A review of nanobody variants against an archaeal HicA family toxin

The starting design was a 120-residue nanobody with no reliably predicted position on its target, an archaeal HicA family toxin from a type II toxin-antitoxin system. All structures and binding effects described here were computed, not measured.

Target sequence: MMKLPVISGKEMAKFLAGLGFMQIGQRGSHVIFLKEIAGRRCKPVVPLHSELAPGTLLSIIKQAGMTRKEFMELYYKR

Starting nanobody sequence: EVQLVESGGGLVQPGGSLTLSCAASGSKFINYDMAWYRQAPGKKRELVAEIVPFGRFAYMDSVKGRFTISRDNAKNSVYLQMNSLRAEDTAVYYCAAIRGFFSGTKTYHWGQGTLVTVSS

Folding the sequences together gives this model.
């Protein structure tokens, strides 16, 4: 079983941008993204920490409309 | 720029099945939402099914339970499995690659279409 990567907020933000999420704003150290998926708006919020805690990364993945497995498949295929 | 080639259309009897394929060429397939649209004679082109890079999908109501959309990101391909076909499914089916954030700002790239005829 592959483990979640240890990545920065900046790396996660770049990953989301590559999937068509648009940065729509920033609140402090948090960047807000938006993508409309099947008529639903997904708005993940990404803290710009140098290293994202696993729970934070999983929360961002869920907010982006992905499962952990879907994220892992896309992340390691980039 | 993404280019799309559909295949798999043809003549089939009611109750039959077909699989449509759409091969995409281009380096950034995973950046696109993919969809199948159809257009029957005298009607507007309508969304049949849509699928995002991570596998979330939606269908028009009249095809739910009969059609299945899927994508294979490694092969840059999207598929539409059509089961229990009815005469009203007769149309030209178009593959679409979609980029954008909102319905009013989306850019569509279309294939040339593949004809599906359901007739006894």
């Amino acid at each position: 079983m592959m483990k979640l990567p240890v990545i920065s907020g900046k790396e996660m933000a770049k990953f989301l941008a590559g999937l068509g999420f648009m940065q729509i704003g920033q609140r402090g150290s948090h960047v807000i993204f938006l993508k409309e998926i099947a008529g639903r708006r997904c708005k993940p919020v990404v803290p710009l920490h140098s290293e994202l805690a696993p729970g934070t990364l999983l929360s961002i993945i869920k907010q982006a409309g992905m499962t952990r497995k879907e994220f892992m498949e896309l992340y390691y295929k980039r | 720029e993404v280019q799309l080639v559909e295949s798999g259309g043809g003549l089939v009897q009611p109750g039959g099945s077909l699989t449509l394929s759409c091969a995409a060429s281009g380096s950034k397939f995973i950046n696109y939402d993919m969809a199948w649209y159809r257009q029957a004679p005298g009607k507007k082109r309508e969304l049949v099914a849509e699928i995002v890079p991570f596998g979330r999908f939606a269908y028009m109501d009249s095809v739910k339970g009969r059609f299945t959309i899927s994508r294979d990101n490694a092969k840059n391909s999207v598929y539409l499995q059509m089961n229990s076909l009815r005469a009203e499914d007769t149309a030209v089916y178009y593959c679409a690659a979609i980029r954008g954030f909102f319905s009013g700002t989306k850019t569509y790239h279309w294939g040339q279409g593949t004809l599906v005829t359901v007739s006894s």

Numbering runs sequentially along each chain rather than by an antibody scheme. Every mutation lay in one of the binder's recognition loops, CDR1, CDR2 or CDR3, and each step built on the best design so far.

Carrying V52T in CDR2 and G100N in CDR3, the binder was predicted to attach less firmly than the starting design. Both mutations added polar groups, but neither design had a dependable pose from which to read a cause. The pair was dropped.

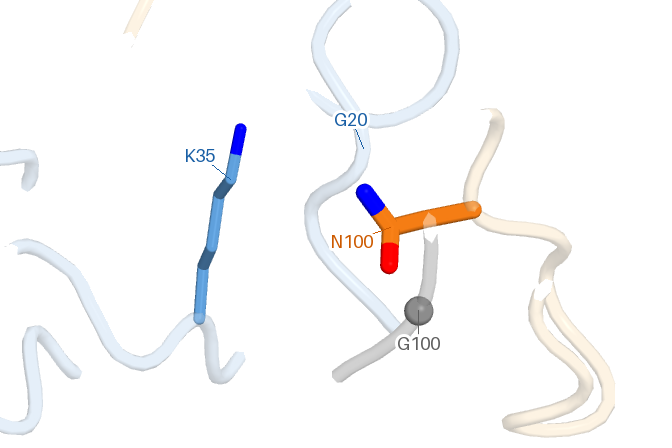
G100N near target Gly20 and Lys35, with the old side chain in gray, the new one in orange and target residues in blue. Here and below, any dashes link polar atoms that lie close in one sampled model; the description keeps to bonds found in a majority of the models.

N31S in CDR1 and F54L in CDR2 were expected to weaken the complex. Both side chains shrank and an aromatic ring was lost, though the binder's placement was too uncertain to say what they touched. The starting design stayed.

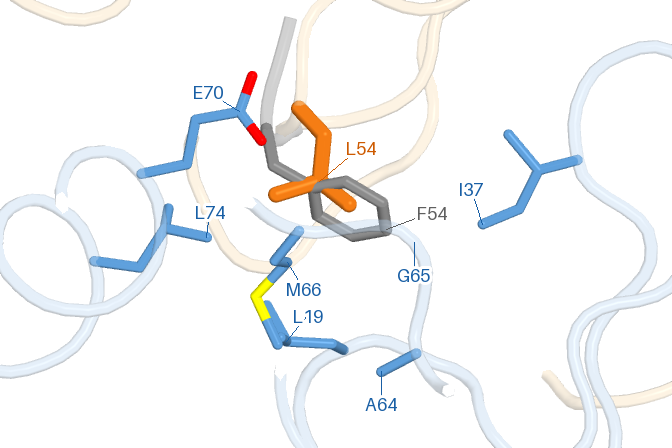
F54L among target residues including Leu19, Ile37, Met66 and Leu74.

Modeling suggested that, with D33P in CDR1 and S103L in CDR3, the binder lost affinity. Proline removed a negative charge and restricted the backbone, while leucine added hydrophobic bulk. No trustworthy interface emerged to explain the loss, and neither was kept.

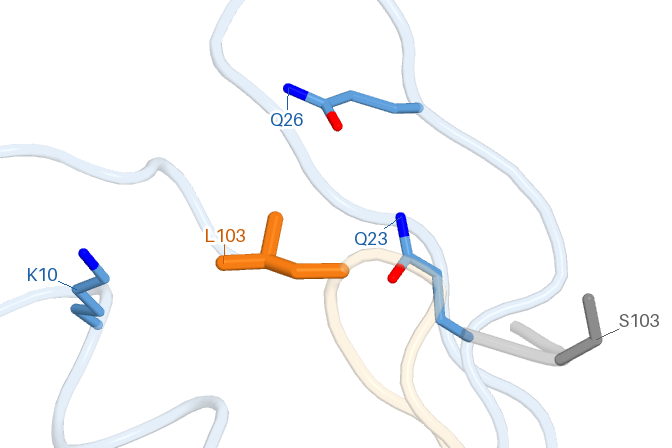
S103L near target Lys10, Gln23 and Gln26, with the old binder laid onto the new pose.

The binder bearing R56V in CDR2 and K106R in CDR3 was predicted to engage the target less tightly than the starting design. One mutation removed a positive charge and the other conserved one. The pose remained unresolved, and both were set aside.

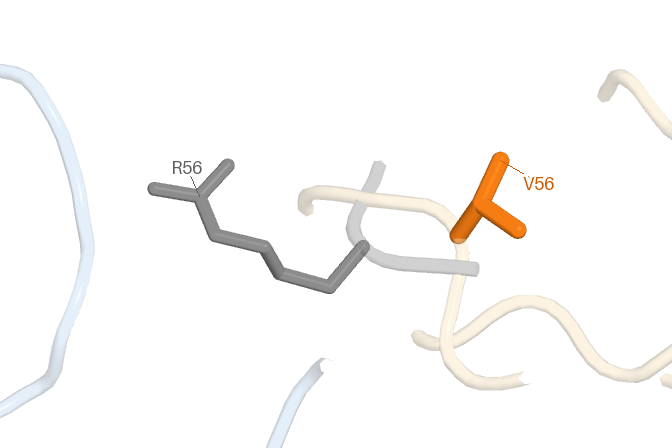
R56V, with the old binder overlaid on the new pose and no target residue close enough to draw.

When F54R in CDR2 and F102K in CDR3 went in, computed affinity fell. Trading aromatic rings for flexible, charged chains may have removed surface suited to burial, but there were no reliable contacts to support that reading. The pair was discarded.

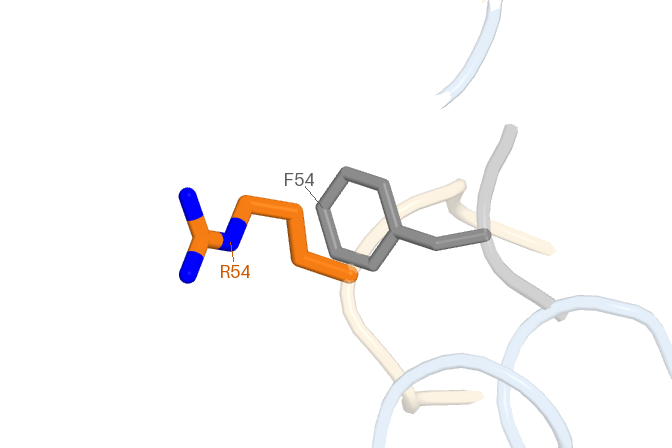
F54R, with the old binder laid onto the new pose and no target residue within drawing range.

With R56I in CDR2 and F101W in CDR3, the modeled attachment was less firm. A branched hydrocarbon replaced a charge and an aromatic side chain grew, yet the binder still found no definite seat. The starting design remained the best so far.

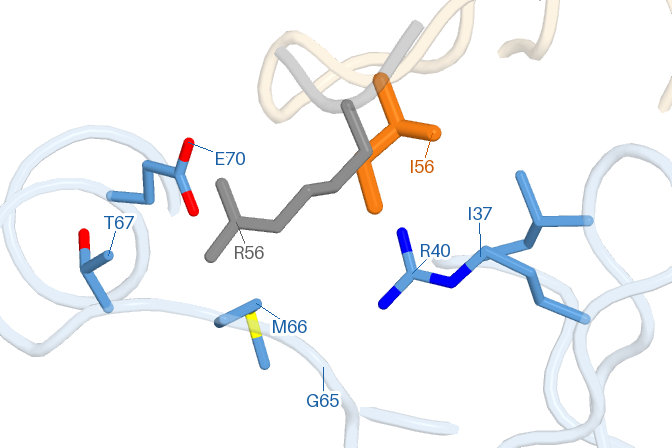
R56I near target residues including Ile37, Gly65 and Glu70.

N31R in CDR1 together with F54R in CDR2 was expected to weaken the complex, and was not kept. Contacts again offered no explanation. Every step replacing binder Phe54 had now fared worse, which hinted that its ring was useful, although it was never changed alone.

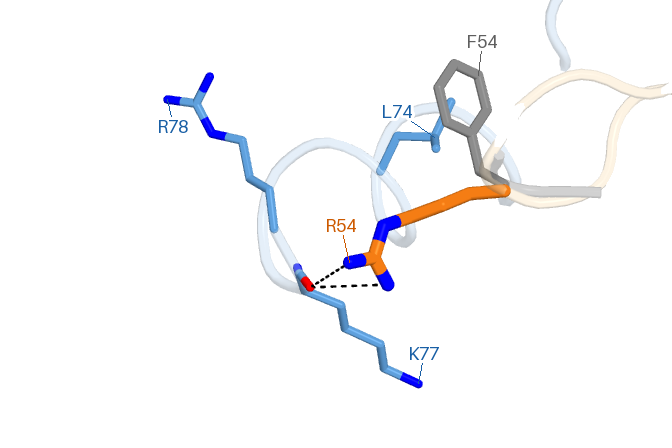
F54R near target Leu74, Lys77 and Arg78, with the old binder overlaid on the new pose.

Modeling suggested that, upon R56M in CDR2 and F101H in CDR3, the binder roughly retained its affinity. Methionine preserved a long flexible chain and histidine a flat ring, but without a settled pose, tolerance could not be told from offsetting effects. The starting design was retained.

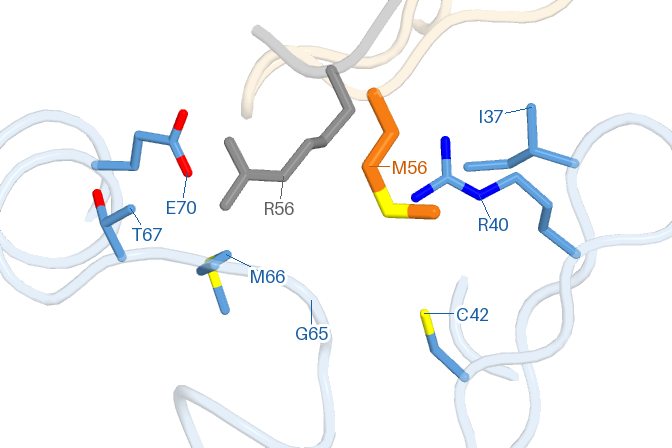
R56M near target residues including Ile37, Arg40 and Glu70.

The variant bearing D33W in CDR1 and R99K in CDR3 was computed to engage less tightly. A small acid became a bulky aromatic, and one basic residue replaced another. Its placement was too doubtful to reveal a cause, and it was dropped.

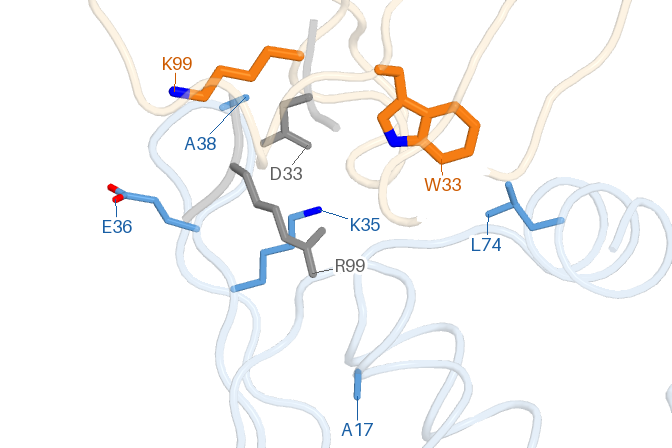
D33W and R99K with target Ala17, Lys35, Glu36, Ala38 and Leu74.

When A58H in CDR2 and F102G in CDR3 were introduced, predicted affinity rose, giving a new best design so far. The binder now took a defined position. Its His58 lay at the fringe of target Ala38, and its Gly102 formed a backbone-to-backbone hydrogen bond with Gln23 in a target strand. Glycine's small size and flexibility plausibly let CDR3 approach that strand, though the step did not separate the two mutations.

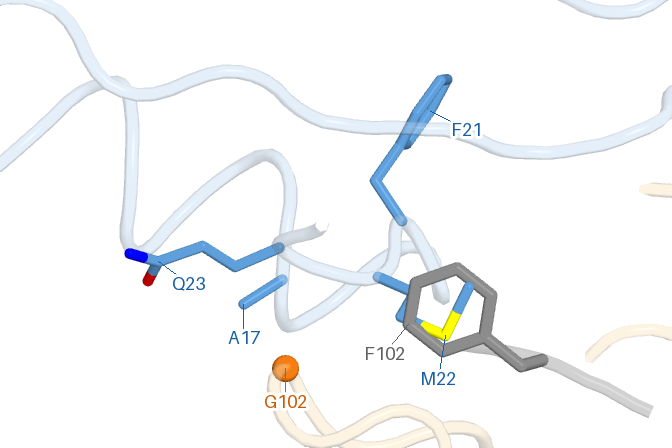
F102G near target Ala17, Phe21, Met22 and Gln23, with the old binder laid onto the new pose.

Carrying G100V and F101Y in CDR3 as well, the binder was predicted to attach far more firmly, and both were carried forward. Binder Gly100 had only grazed target Ala17 and Gly20, whereas Val100 rested against Gly20, a loop residue whose lack of a side chain leaves its backbone accessible. Binder Tyr101 brushed target Met22, much as phenylalanine had. In CDR2, Phe54 gained packing against target Phe21, and Arg56 gained a hydrogen bond to the backbone of target Gly65. The pair may therefore have helped seat the binder beyond CDR3 itself.

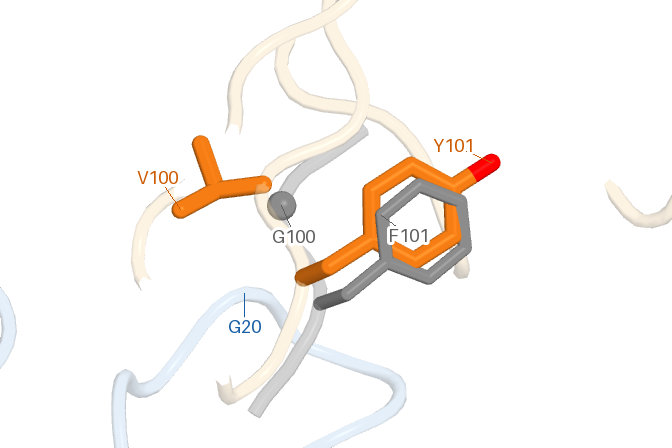
G100V and F101Y with target Gly20.

R56Y and F57M in CDR2 were expected to weaken the complex greatly, and were rejected. Binder Arg56 had lain against target Ile37, hydrogen-bonded to the Gly65 backbone and formed a salt bridge with Glu70 on a target helix. Binder Phe57 had merely skimmed target Ala38. After the change, the pose was no longer reliable. Losing arginine seemed the likelier cause, since tyrosine cannot supply its charge.

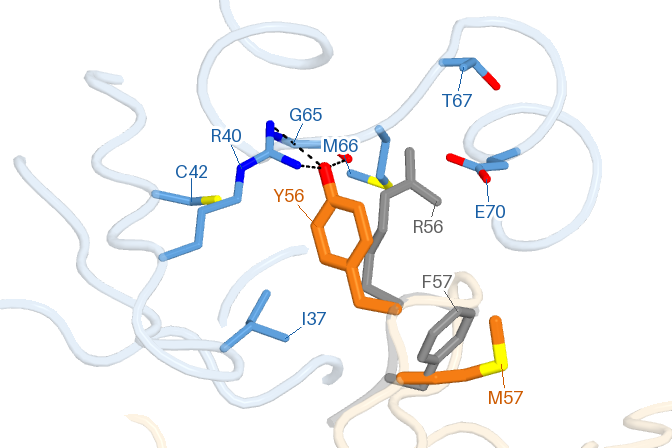
R56Y and F57M near target residues including Ile37, Gly65 and Glu70.

Modeling suggested that, upon K28N and N31F in CDR1, the binder lost a great deal of affinity. Binder Lys28 had packed against target Arg78 despite their like charges, while Asn28 made no lasting contact. Binder Asn31 had scarcely reached target Gly18, while Phe31 pressed against target Leu19 and Arg78. Binder Ile30 also gained target Lys77. However, binder Val52 lost its packing on target Lys35, binder Phe54 left target Phe21, and binder Gly102 lost its bond to target Gln23. The new CDR1 packing may have drawn the other loops out of place. Neither mutation was kept.

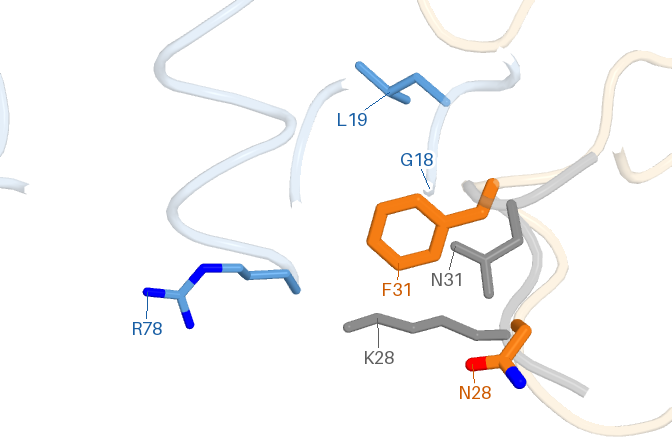
N31F and K28N with target Gly18, Leu19 and Arg78.

The binder bearing K28Y in CDR1 and V52W in CDR2 was predicted to engage less tightly than the best design so far. Its Tyr28 gave up the contact with target Arg78. Its Trp52 covered target Lys35 and Ile37, as valine had, and extended to Glu36 and Cys42. Binder Glu50 gained packing on target Ile37, binder Phe57 gained a backbone hydrogen bond to target Arg40, and binder Phe54 exchanged target Ile37 for Leu19. Meanwhile, binder Arg56 lost its polar links to target Gly65 and Glu70. The added contacts apparently did not repay those losses, and the pair was dropped.

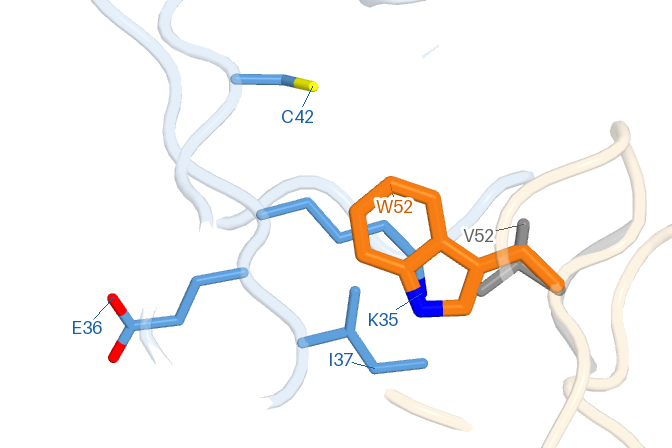
V52W with target Lys35, Glu36, Ile37 and Cys42.

When P53I and F57D were put into CDR2, computed affinity fell sharply. Binder Pro53 had rested on Leu19 in a target helix, and binder Phe57 had lightly touched target Ala38, but the variant could not be placed with confidence. Proline may have held the loop in shape, or the added negative charge may have been poorly tolerated. Both mutations were discarded.

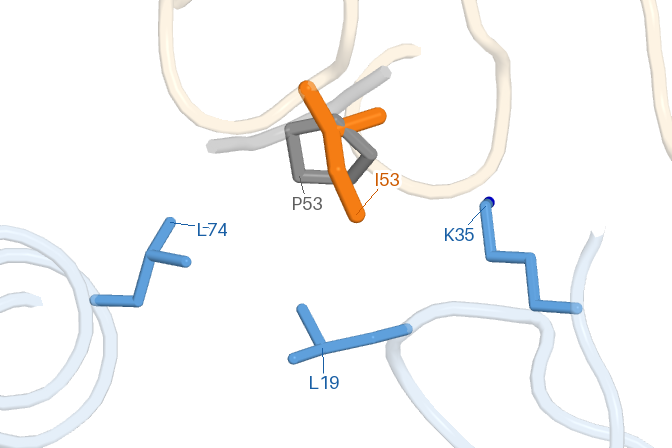
P53I with target Leu19, Lys35 and Leu74.

With V52F and R56H in CDR2, the binder was predicted to attach far less firmly, and the pair was not kept. The defined pose disappeared. Phenylalanine may have crowded the target strand at Lys35 and Ile37, where valine had fitted. Histidine, shorter than arginine and mostly neutral, was also unlikely to preserve the links to target Gly65 and Glu70.

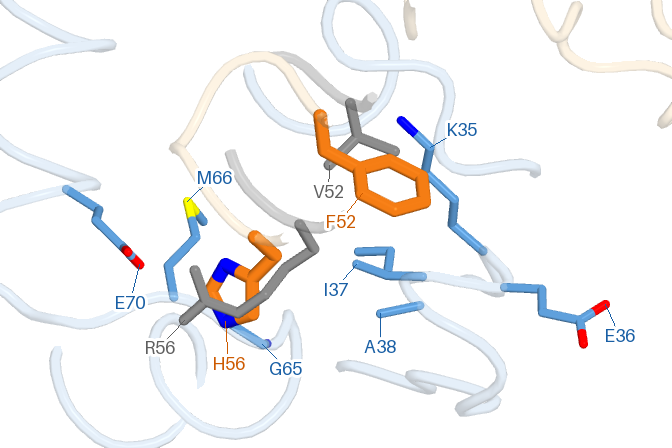
R56H and V52F near target residues including Lys35, Ile37, Gly65 and Glu70.

F57A in CDR2 and V100T in CDR3 were expected to strengthen the complex, and both were carried forward. Binder Ala57 kept the same glancing contact with target Ala38, suggesting that the ring had been dispensable. Binder Thr100, shaped like valine but more polar, still sat against target Gly20. Binder Phe54 lost its packing on target Phe21, so the contacts did not explain the gain.

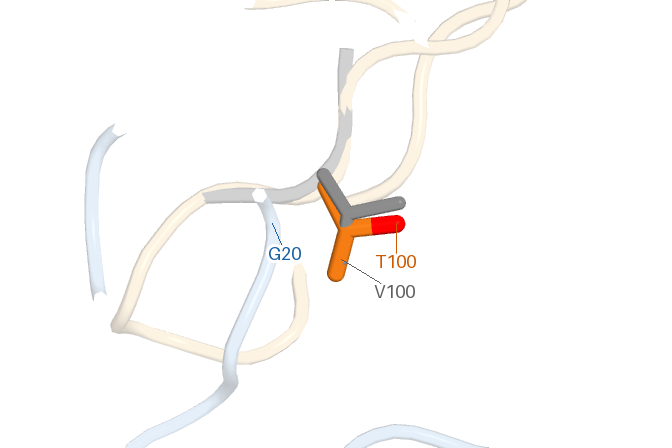
V100T with target Gly20.

Modeling suggested that, with Y101N and G104I in CDR3, the binder lost affinity. Binder Tyr101 had brushed target Phe21 and Met22, whereas Asn101 held no steady contact. Binder Ile104 packed against target Met22, which glycine had hardly reached, and binder Thr100 traded its packing on target Gly20 for a hydrogen bond to that residue's backbone. The loop may have shifted unfavorably, though the contacts left the cause unclear. The pair was dropped.

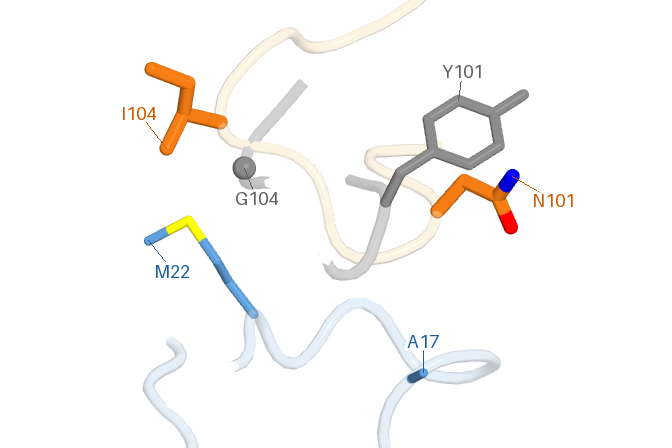
G104I and Y101N with target Ala17 and Met22.

The best design overall differed from the start by F57A, A58H, G100T, F101Y and F102G. It was predicted to bind far better than the starting design, through a confidently modeled interface.

Final nanobody sequence: EVQLVESGGGLVQPGGSLTLSCAASGSKFINYDMAWYRQAPGKKRELVAEIVPFGRAHYMDSVKGRFTISRDNAKNSVYLQMNSLRAEDTAVYYCAAIRTYGSGTKTYHWGQGTLVTVSS

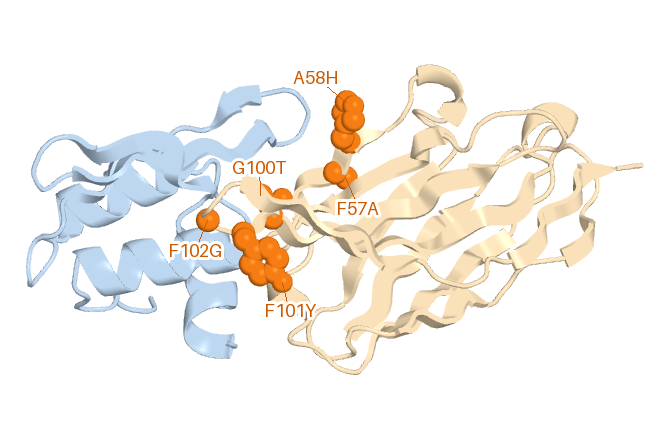
The whole final complex, with the target in pale blue, the binder in pale orange and side chains that differ from the start as orange spheres.

The predictions favor a binder whose CDR2 carries most of the interface. That means a compact Val52 against target Lys35 and Ile37, Pro53 against target Leu19, and an aromatic Phe54 among target Ile37, Met66, Glu70 and Leu74. It also means a long, positive Arg56 that crosses target Ile37 to reach the Gly65 backbone and Glu70. Binder position 57 can be small, with neighboring His58 resting on target Ala38. In CDR1, hydrophobic Ile30 meets target Leu74 and Arg78, and acidic Asp33 pairs with target Lys35. In CDR3, the predictions favor a small branched residue at 100 against target Gly20, tyrosine at 101, and glycine at 102 bonding to the backbone of target Gln23.

They disfavor bulky aromatics at binder positions 31 and 52, replacement of binder Pro53, Phe54 or Arg56, and extra packing gained at the expense of the polar links to target Gln23, Gly65 and Glu70. Because the mutations came in pairs, each preference for a single position remains an inference.